Mutating an antibody against a KTSC domain-containing protein

The target is a KTSC domain-containing protein, or possibly one domain of it, with this sequence: MAKRVKALELRSTDRDNFFNLYVSGSWKGLVETSKVGRKTNFRIHGAKRNFEDFTGTKKDFEAFAKERFSK

The site is mostly strands, with adjoining loops. It includes a polar stretch from target E9 to D16 and the aromatic and aliphatic residues F18, Y22, W27 and L30.

The binder is an antibody Fv, whose heavy and light variable domains start as: VH: EVQLVESGGGLVQPGGSLRLSCAASGFIFTKGPMHWVRQAPGKGLEWVAYIDAGTGDTYYADSVKGRFTISADTSKNTAYLQMNSLRAEDTAVYYCAREVADVERYPIRLEYWGQGTLVTVSS VL: DIQMTQSPSSLSASVGDRVTITCRASQSVSNFLAWYQQKPGKAPKLLIYSASNLQSGVPSRFSGSRSGTDFTLTISSLQPEDFATYYCQQLYSNPWTFGQGTKVEIK

Here is the predicted structure of the unmutated complex.
Amino acid sequence: MAKRVKALELRSTDRDNFFNLYVSGSWKGLVETSKVGRKTNFRIHGAKRNFEDFTGTKKDFEAFAKERFSK
Amino acid sequence: EVQLVESGGGLVQPGGSLRLSCAASGFIFTKGPMHWVRQAPGKGLEWVAYIDAGTGDTYYADSVKGRFTISADTSKNTAYLQMNSLRAEDTAVYYCAREVADVERYPIRLEYWGQGTLVTVSS
Amino acid sequence: DIQMTQSPSSLSASVGDRVTITCRASQSVSNFLAWYQQKPGKAPKLLIYSASNLQSGVPSRFSGSRSGTDFTLTISSLQPEDFATYYCQQLYSNPWTFGQGTKVEIK
């Protein structure tokens, strides 16, 4: 069984540490990355200056984001 | 100065293959996706595929999935569209376009376009 | 897939006229909507991005607006160089889709 769209994409922007997050083909937000020791913090920017942080590996972030935006 | 130059178009029989190239300059190739958009004679614009050379992600329109493959060579700042099993309905001018998304305002847009290259699929 | 329906498919207008072209999305695309101008034999040229932002170098007679899923491109005073075909495009959801185009002809 093949999906017509990827479950999650972090599309490159003009900045190395900023990505456009797509989940199930639809845009969900801008993600800013930064290093926290040997891990990475993923900051999902939302409307009205809100943000949500996740620290871990990229693989762990992808799993988190898929569930967070699964609807 | 941003420049996108397509090449590789031509006349091909149904079932044939062509490879299109989009040579890019004036921006960092891995900092945003490259797109192919096509336009059949007298028709509107149809999005075909993209590649994000920074992440390796690709996406294809259903009309070309399984027949076309988009790729990139970052050492040459060039995107490619390998078109196999060509059909008459693939006849179009093929444009490459550069996605820009500046962080301050979060607008995603196809800001830069090449001149296009014509692909004619005819027996 | 999100359908983008433009209207009218064509129109004729005189220099100086106010021209309005509409584009309706089949579902919400937020403000992820662009307008392009295309002249015969040329690549599309970006006019408007994010529904209402004027691209650099585009004359101020061009403007864009949104009301829900309805988007409007307005040319406040049509000039001879504005005869072209205009396309909207949604950039919210894969696959990205274009409207079918609106041809503007100068009388």

Numbering runs sequentially along each chain, not by an antibody scheme, and binder residues are marked heavy or light. Every structure and binding change here is a computational prediction, not an observation. Each round mutates the template, the best design so far, and is compared with it.

Round 1. Problem: What happens with heavy I108Y + light Y92W? Solution: The variant is predicted to bind more weakly. In the template, heavy I108 in CDR-H3 rests against target N20 and Y22, while light Y92 in CDR-L3 lies against target W27 and shares a backbone hydrogen bond with it. Both replacements are larger and may crowd these sites, but the variant has no reliable placement to confirm this. The template stays.

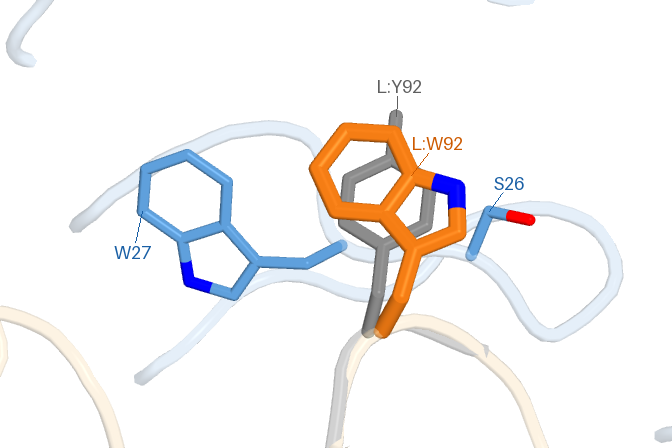
Light Y92W, overlaid on the template's pose near target S26 and W27, with the old side chain gray, the new one orange and target residues blue. Each close-up shows one of several predicted models, with close polar atoms joined by dashes; the text goes by what most predictions agree on, which may be fewer bonds.

Round 2. Problem: How does heavy A101V + D102E fare? Solution: This CDR-H3 pair is predicted to be deleterious and is dropped. Heavy A101 only grazes target T13, D14 and N20, and heavy D102 brushes target D14. The new contacts are uncertain, though valine may lack room, and glutamate keeps a negative charge near an acidic residue.

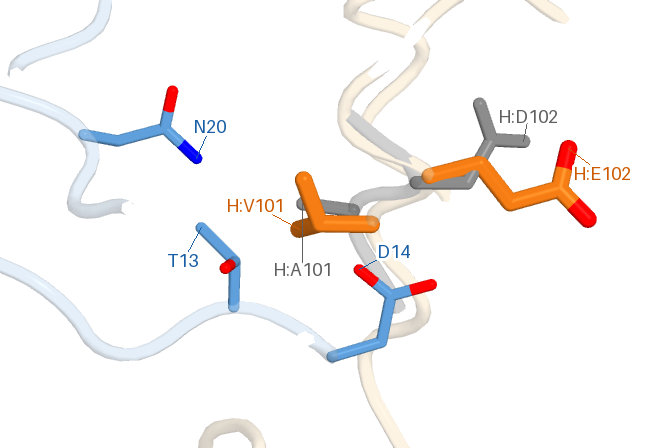
Heavy A101V + D102E with target T13, D14 and N20.

Round 3. Problem: What does heavy I108M + light Y92N do? Solution: It is predicted to be neutral. Heavy M108 still meets target N20 but no longer Y22. Light N92 keeps the backbone bond to target W27, which needs no particular side chain, but gives up the ring packing. The binder shifts, heavy Y59 leaves target V5, and light N94 stops nestling against target G25. The contacts do not explain why these losses cost so little. The template is retained.

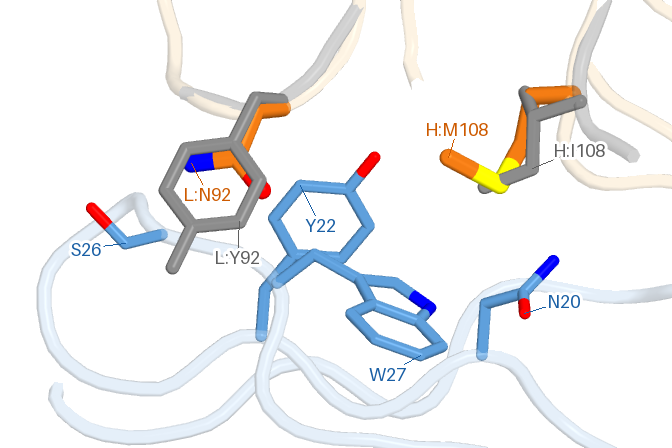
Light Y92N + heavy I108M with target N20, Y22, S26 and W27.

Round 4. Problem: What follows from heavy G32H + Y59F? Solution: Weaker binding is predicted, so neither mutation is kept. Heavy G32 in CDR-H1 skims target S12 and T13, and heavy Y59 in CDR-H2 leans on target V5. The variant cannot be positioned with confidence. Phenylalanine removes only a hydroxyl, so the ring replacing glycine is the likelier, though unproven, cause.

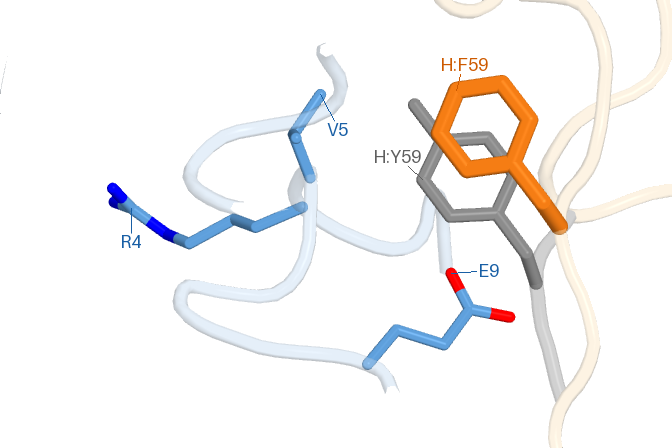
Heavy Y59F with target R4, V5 and E9.

Round 5. Problem: How does heavy K31R + D57Y compare? Solution: It is predicted to bind more tightly and becomes the template. In CDR-H1, heavy R31 preserves lysine's contact with target D14 and salt bridge to D16, and adds a hydrogen bond to the D14 backbone. In CDR-H2, heavy D57 pairs with target K6 but sits near acidic E9; tyrosine trades both for packing against L8 and E9. Heavy Y50 also settles against target E9, while heavy Y59 loses V5. Extra hydrogen bonding and reduced repulsion could both contribute.

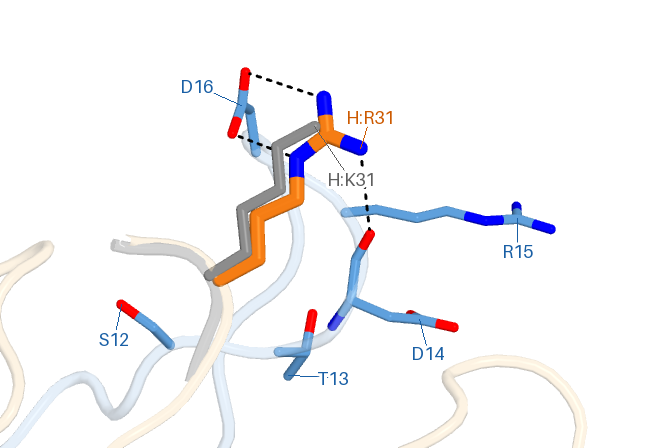
Heavy K31R with target S12, T13, D14, R15 and D16.

Round 6. Problem: What comes of heavy G54H + E99W + A101Y? Solution: The trio is predicted to be strongly deleterious and is discarded. Heavy G54 lies at the edge of target S12, heavy E99 forms a salt bridge with target R11, and heavy A101 now fits against target T13 with a backbone bond to D14. No dependable pose emerges. Tryptophan cannot supply the lost charge, and the added rings may not fit.

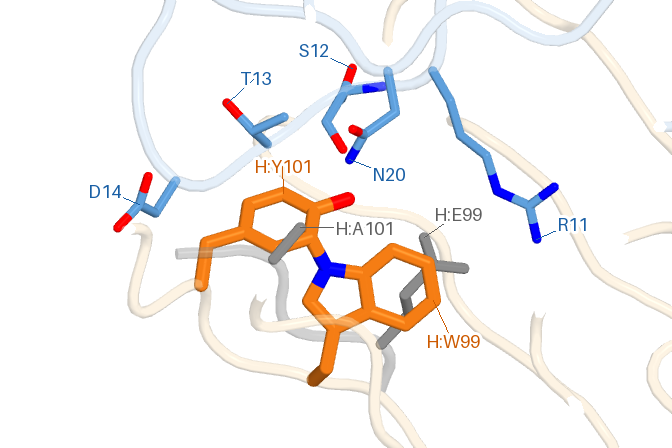
Heavy A101Y + E99W, overlaid on the template's pose near target R11, S12, T13, D14 and N20.

Round 7. Problem: What is the effect of heavy G32L + I108T? Solution: The design is predicted to bind much more weakly, leaving the template unchanged. Leucine adds bulk beside target S12 and T13, as histidine did, while threonine offers less nonpolar surface to target N20 and Y22. Either could matter, since the new arrangement is unresolved.

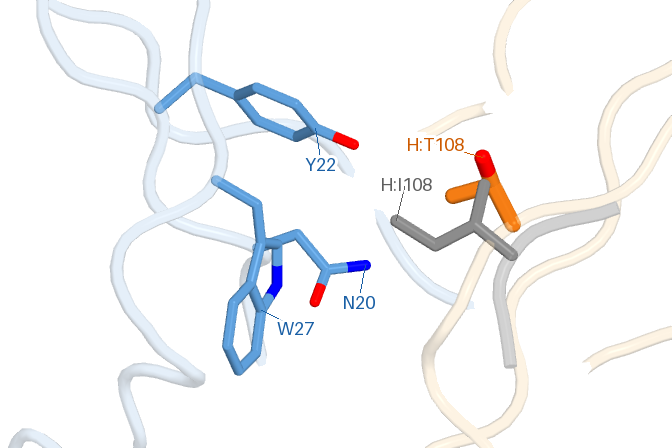
Heavy I108T with target N20, Y22 and W27.

Round 8. Problem: Where does heavy D102S + light F32Y lead? Solution: These mutations are predicted to be highly deleterious and are set aside. Serine removes a negative charge near target D14, and tyrosine adds just a hydroxyl to the CDR-L1 ring lying against target W27. Both look mild, yet the complex cannot be modelled reliably, and the old contacts do not explain the size of the loss.

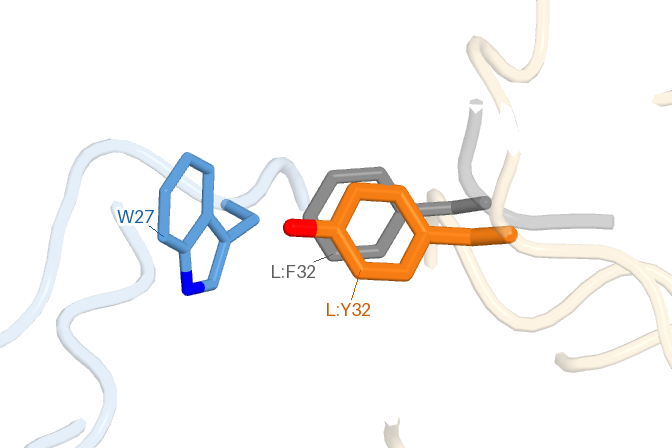
Light F32Y with target W27.

Round 9. Problem: What about heavy T30L + A101K? Solution: Much weaker binding is predicted, and the template stands. Heavy T30 in CDR-H1 bonds to target S12 through its backbone, which leucine could in principle also do. Lysine is far longer than the alanine beside target T13. No trustworthy structure results, but each enlargement of heavy A101 so far accompanies a loss, suggesting limited space.

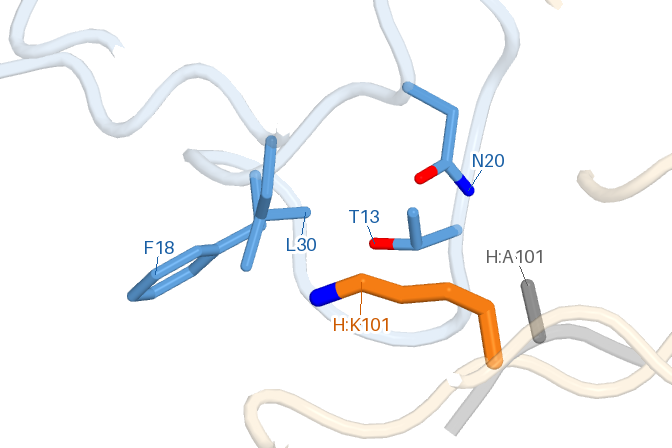
Heavy A101K with target T13, F18, N20 and L30.

Round 10. Problem: How does heavy P33I + Y57H + light F32Y turn out? Solution: It is predicted to bind far more weakly and is not kept. The original residues contact target R11 (heavy P33), L8 and E9 (heavy Y57), and W27 (light F32); their replacements' contacts are unknown. Losing proline may loosen CDR-H1. Light F32Y again accompanies a large loss, but is not tested alone.

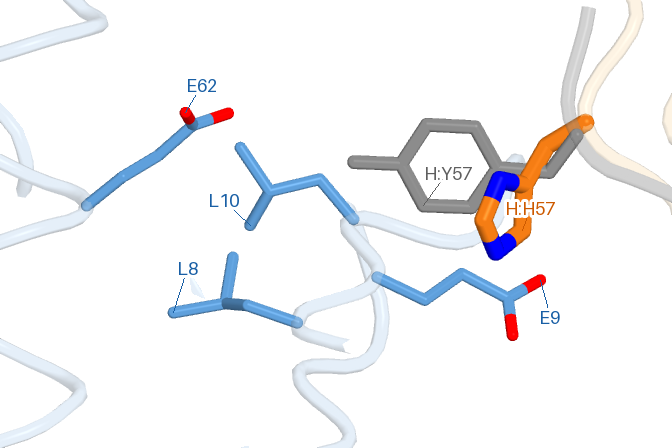
Heavy Y57H, overlaid on the template's pose near target L8, E9, L10 and E62.

Round 11. Problem: What results from heavy P33L + D52N + I108L? Solution: The combination is predicted to be severely deleterious, so the template holds. Heavy D52 in CDR-H2 hydrogen-bonds to both the side chain and backbone of target S12, despite neighboring acidic E9. Asparagine relieves that repulsion but swaps an acceptor for a donor. The leucines also reshape surfaces facing target R11, N20 and Y22. With no credible pose, the causes cannot be separated.

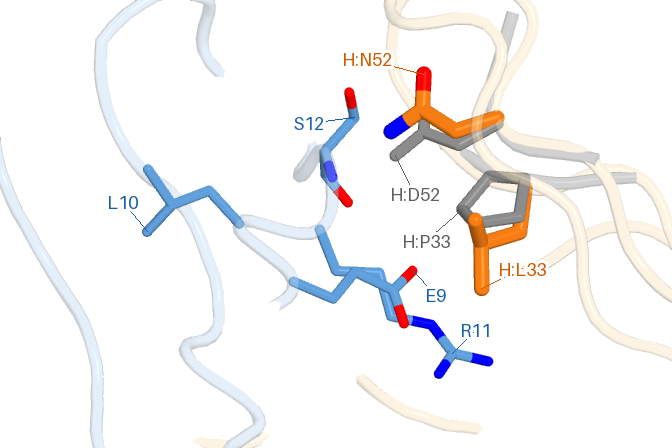
Heavy D52N + P33L, overlaid on the template's pose near target E9, L10, R11 and S12.

Round 12. Problem: What does heavy D52M + D102K bring? Solution: The variant is predicted to bind much more weakly and is dropped. Lysine might complement target D14, but methionine cannot reproduce aspartate's hydrogen bonds to target S12. The placement is uncertain; plausibly those bonds matter more than removing nearby like charges.

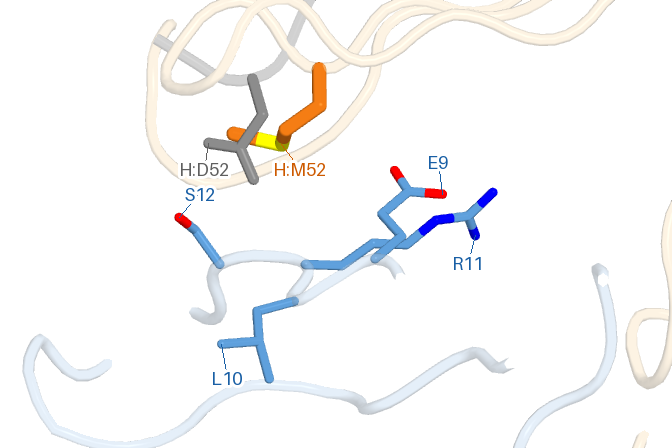
Heavy D52M with target E9, L10, R11 and S12.

Round 13. Problem: How does heavy Y50M + Y106F perform? Solution: The prediction is neutral, and the template remains. In CDR-H2, heavy Y50 touches and hydrogen-bonds to target E9 and R11, whereas methionine only rests against R11. Light W96 also loses its R11 contact. In CDR-H3, heavy Y106 has no persistent partner in this template, but phenylalanine reaches target W27, L30 and A47. Nonpolar gains may offset polar losses.

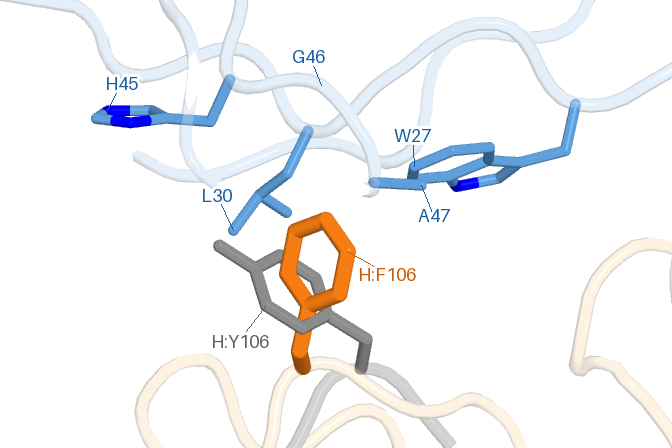
Heavy Y106F with target W27, L30, H45, G46 and A47.

Round 14. Problem: What happens with heavy Y57G + light W96H? Solution: The pair is predicted to be beneficial and forms the new template. Glycine gives up the contacts with target L8 and E9. In CDR-L3, histidine hydrogen-bonds to target R11, which tryptophan merely lay against. Heavy V103 gains target T13 and light Y92 adds a bond to the target W27 backbone, while light S93 loses packing against target S26. The new bonds may account for the gain, though neither mutation is isolated.

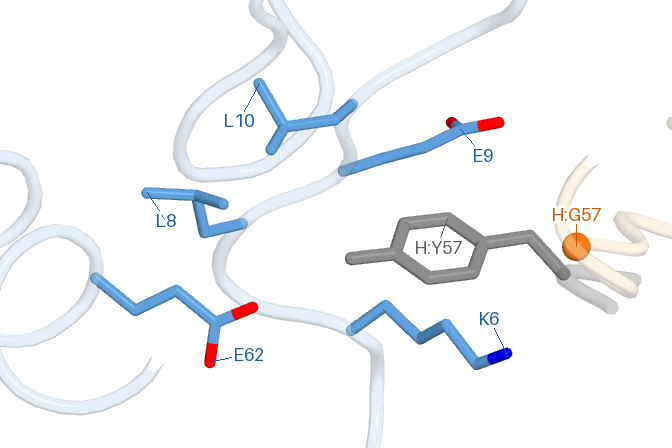
Heavy Y57G with target K6, L8, E9, L10 and E62.

Round 15. Problem: What follows from heavy Y50R + D52Y? Solution: Binding is predicted to be far weaker, and both are rejected. Arginine could pair with target E9 but might repel R11, and tyrosine replaces the compact carboxylate holding target S12. No convincing complex appears, as with the other heavy D52 replacements.

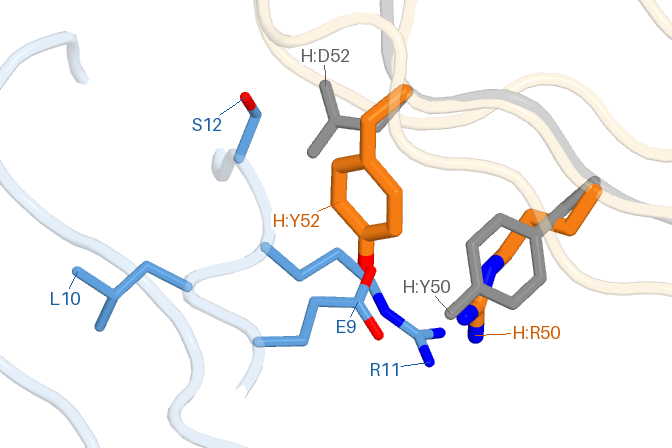
Heavy D52Y + Y50R, overlaid on the template's pose near target E9, L10, R11 and S12.

Round 16. Problem: How does heavy Y106K + light S93Q fare? Solution: It is predicted to bind about as tightly as the template, which stays. Heavy Y106 here touches target L30, while lysine finds no lasting partner. In CDR-L3, glutamine preserves serine's hydrogen bond to target S26. Both positions appear to tolerate some change.

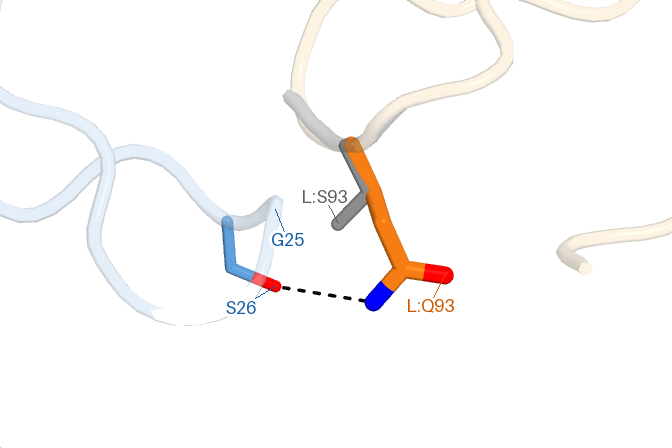
Light S93Q with target G25 and S26.

Round 17. Problem: What is the effect of heavy G57Y + Y106L + P107D? Solution: This design is predicted to bind much more tightly and becomes the template. The restored heavy Y57 lies against target E9, and heavy L106 contacts target A47 as well as L30. Neither proline nor aspartate at heavy 107 holds the target, so any effect there may come through loop shape. Heavy V103 gains target L30, and the heavy E104 backbone bonds to target R49. Light Y92 loses contact with target S26, and light N94 its bond to R11. A better-seated CDR-H3 is a plausible explanation, but the credit belongs to the set.

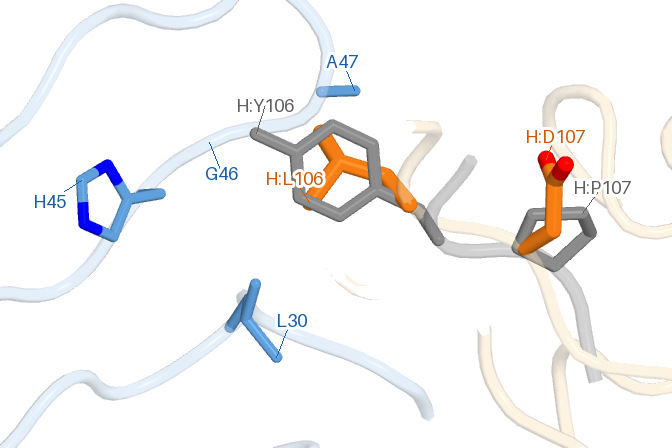
Heavy Y106L + P107D with target L30, H45, G46 and A47.

The best design is that of round 17, predicted to bind far more tightly than the start. It carries heavy K31R + D57Y + Y106L + P107D + light W96H: VH: EVQLVESGGGLVQPGGSLRLSCAASGFIFTRGPMHWVRQAPGKGLEWVAYIDAGTGYTYYADSVKGRFTISADTSKNTAYLQMNSLRAEDTAVYYCAREVADVERLDIRLEYWGQGTLVTVSS VL: DIQMTQSPSSLSASVGDRVTITCRASQSVSNFLAWYQQKPGKAPKLLIYSASNLQSGVPSRFSGSRSGTDFTLTISSLQPEDFATYYCQQLYSNPHTFGQGTKVEIK

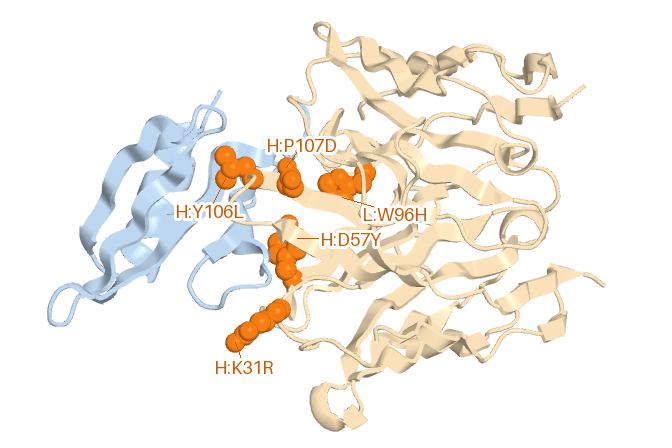
The whole final complex, with the target pale blue, the binder pale orange and side chains that differ from the start as orange spheres.

What does this target want from a binder? Along its polar stretch, the predictions favor matched charges and hydrogen bonds. Target R11 is met by acidic heavy E99, with heavy Y50 and light H96 as hydrogen-bond partners and heavy P33 alongside. Target S12 takes the short carboxylate of heavy D52, target D16 the basic heavy R31, and target R15 the acidic heavy E104. Beside target E9, the better designs have an uncharged heavy 57, either tyrosine or glycine.

Elsewhere they favor moderately sized nonpolar side chains: heavy V103 against target F18 and L30, heavy L106 against L30 and A47, and heavy I108 against N20 and Y22. Light F32 and Y92 bring rings to target W27, although the latter ring seems dispensable, and the CDR-L3 backbone bonds to target Y22, G25 and W27.

The predictions argue against enlarging heavy G32 or A101, replacing heavy P33, D52, E99 or D102, and adding a hydroxyl to light F32. Each warning comes from combined mutations with uncertain structures, so it marks a risk rather than an established cause.